# Substitutions in a minibinder against a metal-sensitive transcriptional repressor

The starting design is a 77-residue helical minibinder that lays its first two helices against a bacterial protein of the metal-sensitive transcriptional repressor family. All structures and binding effects described here are computed, and confirming them would take experiments.

Target sequence: MARIEGHVRAIKEMAGHDRDCGDLLIQIAAARSALDNVGKLILKDHLRECVVEGVESGNKEKVLADLEGALDKFIR

Starting design: SLIRSAEGDAEDFLRIAENFKEIRKKVKPGSRASRELKLAQRTAAGWGLVFVAFAKSLDPDNKKMDRVAARLERALQ

Along binder helix 1, L2 and D9 meet target H46, while F13, I16, F20 and I23 cover a largely nonpolar strip that includes target M1, V8, I11 and L35. Binder helix 2 runs from target L25 past R32 and L35 to H46, and its W47 hydrogen-bonds to target D36. Each step modifies the best design so far, called the parent.

## 1. A40->Y

Binder A40, in helix 2, rests against target R32. The A40->Y variant is predicted to bind the target far worse than the parent. No reliable binding pose emerges, so the new contacts are unknown. A plausible reason is that an aromatic ring cannot fit where the helices approach closely enough for alanine to touch.

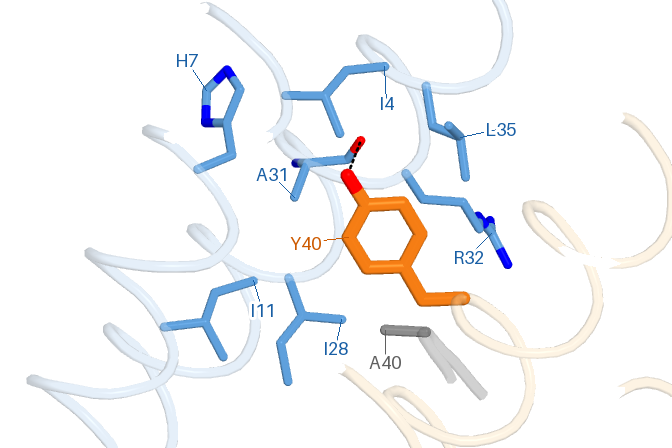
A40->Y, with the old side chain in gray, the new one in orange, and target residues including I28, A31, R32 and L35 in blue. Only one of the repeated predictions is pictured each time, with dashes for its possible hydrogen bonds; some don't hold up in repeat predictions, and the text doesn't count them.

## 2. I16->L, R32->M, T43->W

Binder I16 touches target M1, I4 and L35, binder R32 lies on target L25, and binder T43 meets target L35. After these substitutions, the binder is expected to bind more loosely. Its placement is uncertain. The bulky tryptophan may crowd the interface, but its effect cannot be separated from the others.

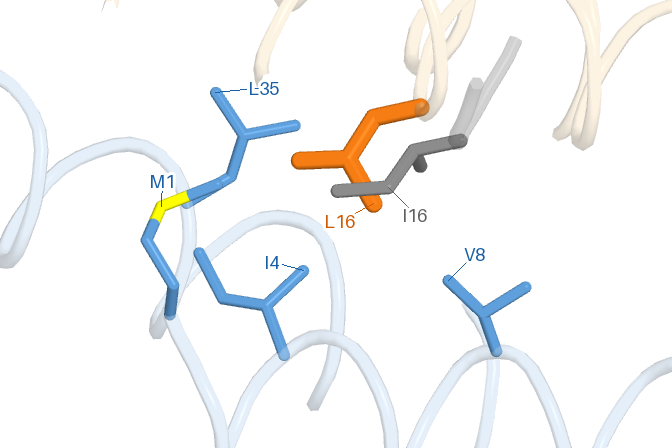
I16->L with target M1, I4, V8 and L35.

## 3. K26->L, R32->P, G46->E

Binder K26 ends helix 1 beside target A15, binder R32 touches target L25, and binder G46 has no lasting partner. Modeling suggests that the binder gains affinity, and this variant becomes the parent.

L26 reaches target K12 as well as A15, P32 stays on target L25, and E46 finds no steady contact. Binder T43 gains a hydrogen bond to target R32, while binder E36 loses its salt bridge there. Leucine may add nonpolar packing and proline may suit the start of helix 2, though neither is tested alone.

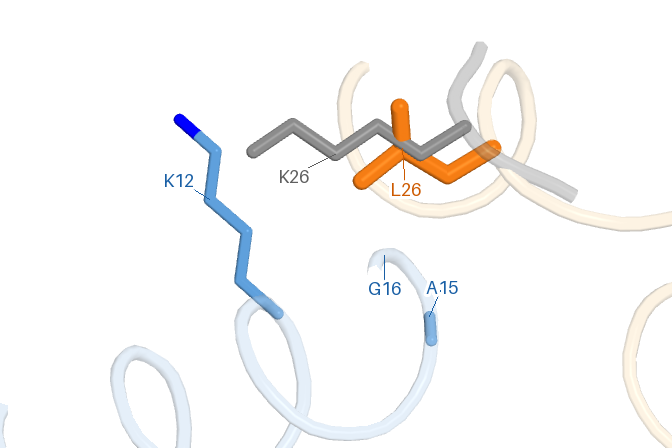
K26->L with target K12, A15 and G16.

## 4. W47->H

Binder W47 hydrogen-bonds to target D36 and lies across G39, K40 and F74. The W47->H variant's affinity is estimated to be lower than the parent's. Histidine keeps the hydrogen bond but loses target K40, and binder T43 no longer bonds to target R32. The broad surface of the indole probably matters beyond its hydrogen bond.

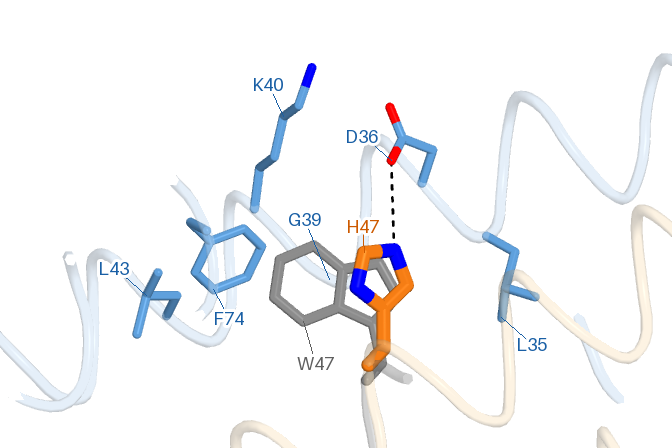
W47->H with target D36, G39, K40 and F74.

## 5. E36->G, W47->Y, F54->I

Binder E36 leans on target L25 and I28, W47 bonds to target D36, and F54 covers target H46 and C50. When these substitutions are modeled, the complex is destabilized. G36 only grazes target I28, Y47 keeps the tryptophan's partners, and I54 trades target C50 for A70. Glycine may cost both packing and helix stability, but any of the three could contribute.

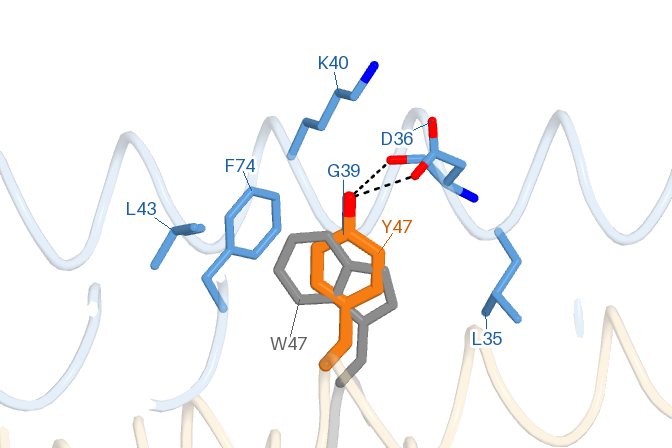
W47->Y with target D36, G39, K40 and F74.

## 6. L49->M

Binder L49, in helix 2, makes no consistent contact with the target. The binder with L49->M is predicted to outbind the parent, and the substitution is kept. M49 reaches target F74, as does binder L76 from helix 3, although binder V50 loses that contact. Methionine's longer, flexible side chain probably settles against the ring more readily than branched leucine.

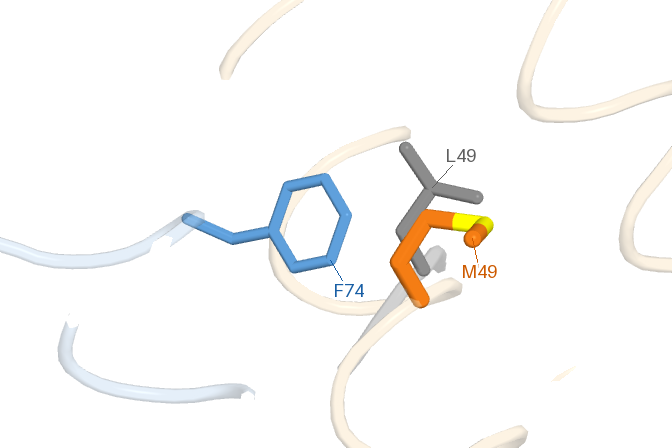
L49->M with target F74.

## 7. S57->K

Binder S57 sits against target V63 and D66. The S57->K variant is computed to bind the target worse. Lysine only brushes target A65, D66 and G69, forming no salt bridge despite the nearby acid. A short side chain seems to fit this spot better than a long, mobile one.

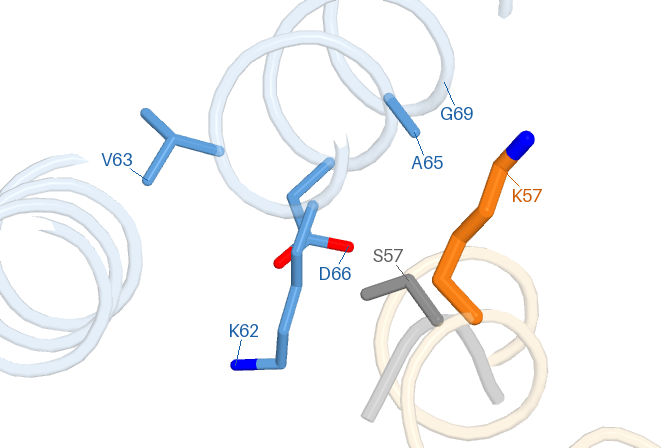
S57->K with target V63, A65, D66 and G69.

## 8. L26->F, A40->E, M49->A

Binder L26 touches target K12 and A15, A40 faces target R32, and M49 meets target F74. After these substitutions, the binder is expected to bind far more loosely. The complex has no dependable pose. Glutamate might have paired with target R32, but crowding at position 40 would agree with step 1. Shortening M49 may add to the loss.

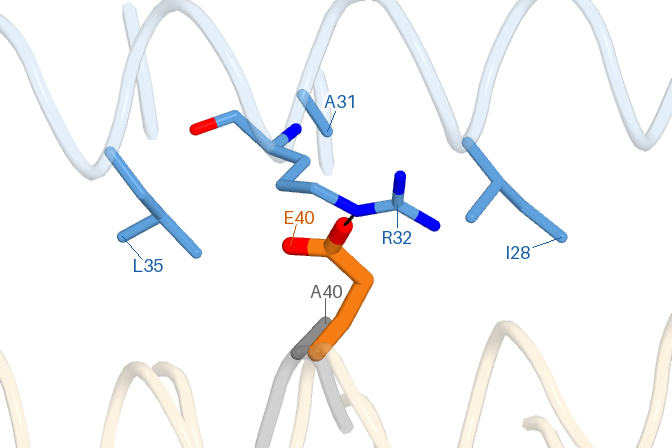
A40->E with target I28, A31, R32 and L35.

## 9. E46->L

In the current parent, binder E46 touches target F74 and forms a salt bridge with target R76. Modeling suggests that, upon E46->L, the binder loses affinity. Leucine holds no steady contact, and binder M49 comes away from target F74. The loss may reflect a looser arrangement around the target's C-terminus as much as the missing charge.

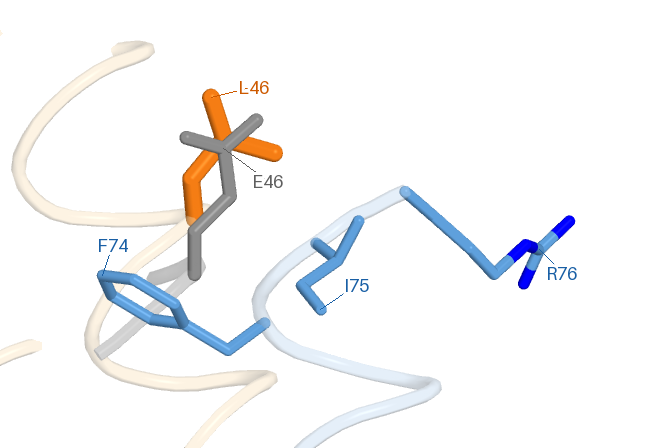
E46->L with target F74, I75 and R76.

## 10. A6->S, R15->H, L39->H

Binder A6 skims target H46, R15 forms a salt bridge with target E5, and L39 lies along target R32. This variant's affinity is estimated to be lower than the parent's. S6 and H39 keep the same partners, whereas H15 loses touch with the target. The broken salt bridge is a likely contributor, since histidine is shorter than arginine and mostly uncharged.

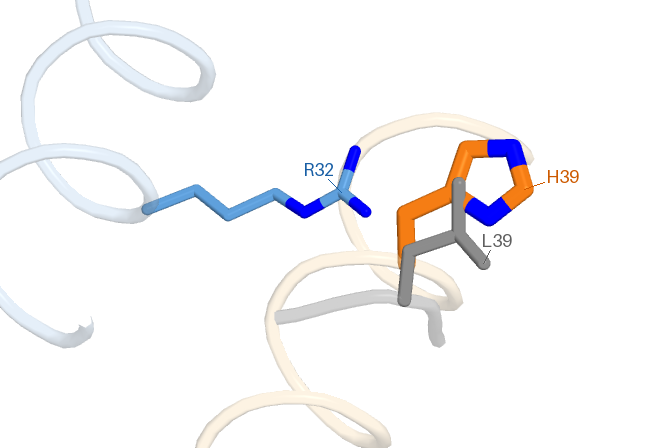
L39->H with target R32.

## 11. L39->W, E46->V, F51->S

Binder L39 contacts target R32, E46 engages target F74 and R76, and F51 nestles among target I42, L43 and H46. When these substitutions are modeled, the complex is strongly destabilized.

W39 stays on target R32, V46 keeps target F74 without the salt bridge, and S51 scarcely reaches target I42. Binder L2 and D9 also lose target H46. Removing the phenyl ring plausibly leaves a cavity that loosens this end of the interface, though F51->S is not tested alone.

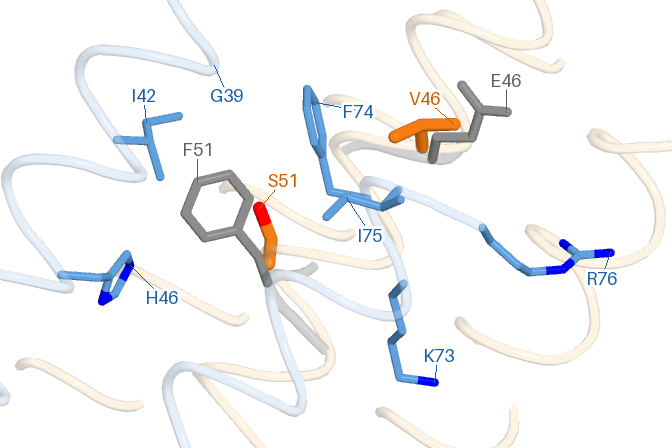
F51->S and E46->V with target I42, H46, F74 and R76.

## 12. E36->H

Binder E36 rests on target L25 and I28 and, in this parent, forms a salt bridge with target R32. The binder with E36->H is predicted to underperform the parent. Histidine retains the packing but not the bridge, and binder M49 loses target F74. The missing charge may be only part of the reason, since step 3 improves while losing the same bridge.

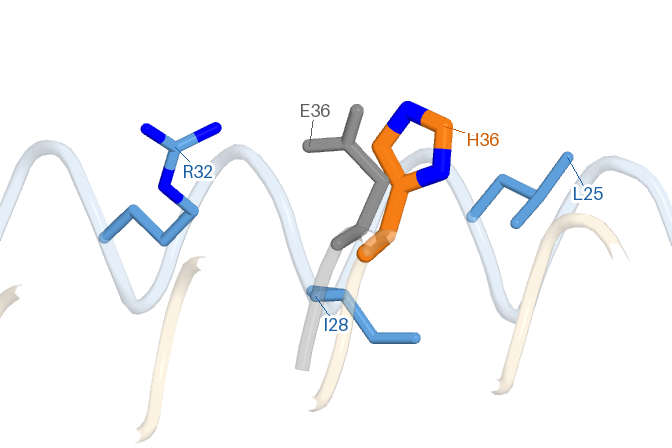
E36->H with target L25, I28 and R32.

## 13. L39->R, E46->G, A53->T

Binder L39 lies on target R32, E46 engages target F74 and R76, and A53 just reaches target A70. This variant is predicted to bind the target better and becomes the parent.

R39 stays against target R32 despite their like charges, and G46, the original residue, gives up the salt bridge. T53 fits against target D66 and A70, and binder W47 gains target L71. Threonine may fill space that alanine leaves open, but the gain belongs to the three substitutions together.

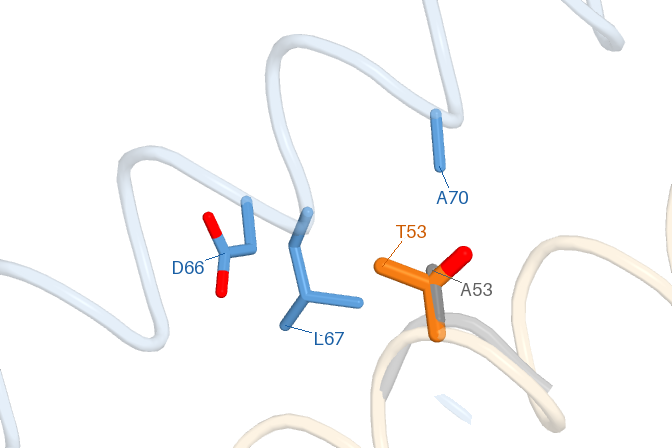
A53->T with target D66, L67 and A70.

## 14. F13->R, L26->S, V27->I

Binder F13 covers target M1 and L35, L26 touches target A15, and the loop residue V27 grazes target A15 and L24. After these substitutions, the binder is expected to bind about as before, and the parent stays. R13 and S26 make only glancing contacts, while I27 settles on target A15. New contacts from binder N19, F20 and A33 may offset the losses.

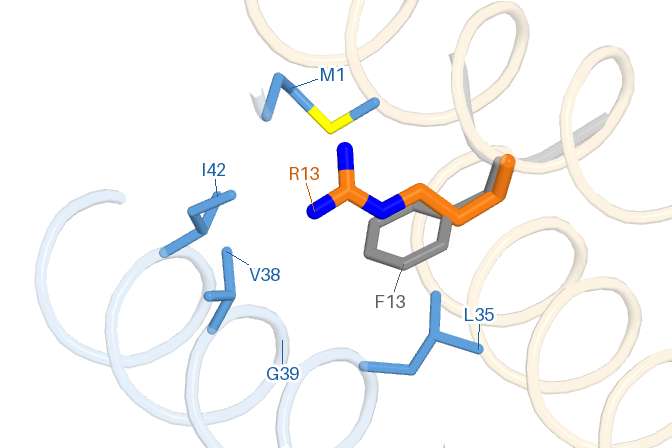
F13->R with target M1, L35, V38 and I42.

## 15. L2->H, D12->V, L58->W

Binder L2 tucks against target H46, E49 and C50, D12 touches target M1 near the like-charged E5, and L58 brushes target V63. Modeling suggests that the binder loses a great deal of affinity. H2 has no stable partner, V12 stays on target M1, and W58 meets target K62. Binder W47 also loses target L71 and I75. The leucine may anchor the start of helix 1, although the other substitutions could share the blame.

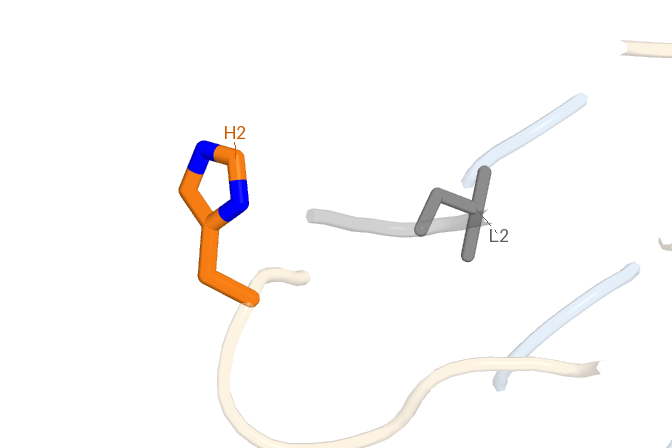
L2->H, with the old binder laid onto the new pose and no target residue near enough to draw.

## 16. A40->M

In this parent, binder A40 lightly touches target I28, R32 and L35. The A40->M variant's affinity is estimated to be far lower than the parent's. Methionine contacts all of these plus target A31, while binder R39 loses target R32. More contact need not mean a better fit: the larger side chain probably strains the close approach of the helices, as tyrosine and glutamate may also do.

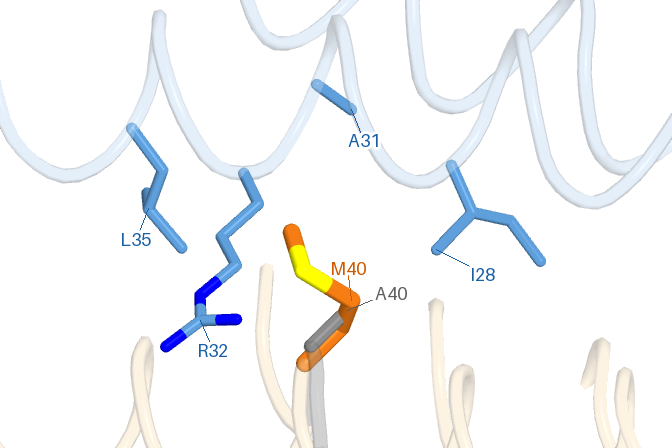
A40->M with target I28, A31, R32 and L35.

## 17. S5->Y, L37->Y, W47->F

Binder S5 skims target H46, L37 touches target I28, and W47 bonds to target D36 while spanning G39, K40, L71 and I75. When these substitutions are modeled, the complex is greatly destabilized. Y5 lies on target H46 and Y37 adds target I11, but F47 loses the hydrogen bond along with target K40 and L71. A cost from the smaller ring would agree with step 4, though the tyrosines may also interfere.

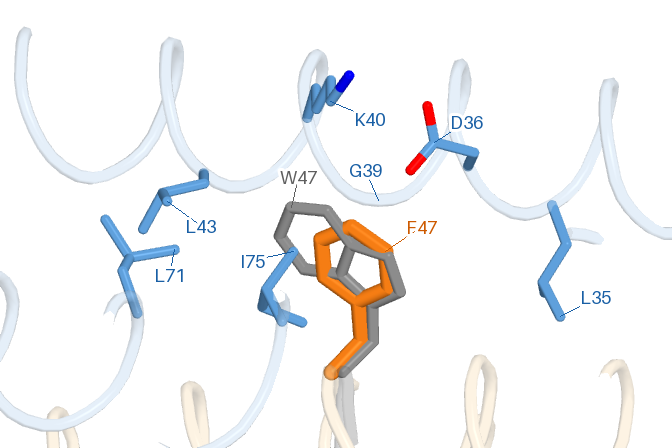
W47->F with target D36, G39, K40, L71 and I75.

## The resulting design and what the predictions favor

The best design comes from step 13 and is predicted to bind far better than the start. It carries K26->L, R32->P, L39->R, L49->M and A53->T, with position 46 back at glycine.

Final design: SLIRSAEGDAEDFLRIAENFKEIRKLVKPGSPASRELKRAQRTAAGWGMVFVTFAKSLDPDNKKMDRVAARLERALQ

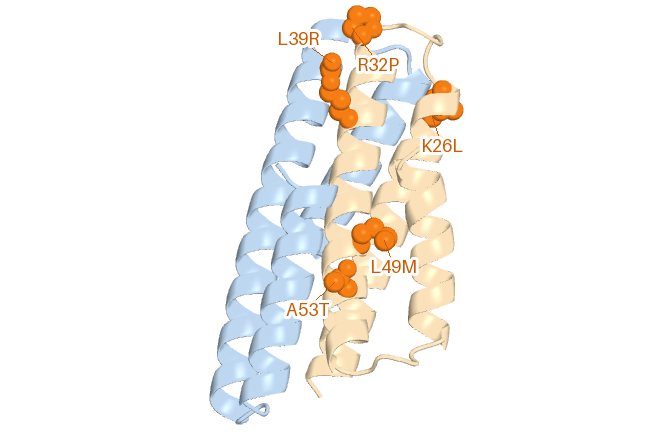
The final complex, with the target in pale blue, the binder in pale orange, and side chains that differ from the start as orange spheres.

The predictions favor a mostly nonpolar face on two helices, with each side chain sized to its site. Single substitutions give the clearest evidence: a small alanine at binder position 40, tryptophan at 47 for broad packing and a hydrogen bond to target D36, and methionine at 49 to reach target F74. Serine is preferred to lysine at binder position 57, and glutamate to histidine at 36.

Combined substitutions more tentatively support binder L2 and F51 around target H46, binder R15 opposite target E5, and binder T53 against target D66 and A70. Binder positions 13, 26 and 27 tolerate a joint change. Position 46 prefers glutamate to leucine, yet the best design does without its salt bridge.

The changes to avoid, according to the predictions, are added bulk at binder position 40, smaller side chains at 47 and probably 51, and charges introduced simply because an opposite charge lies nearby.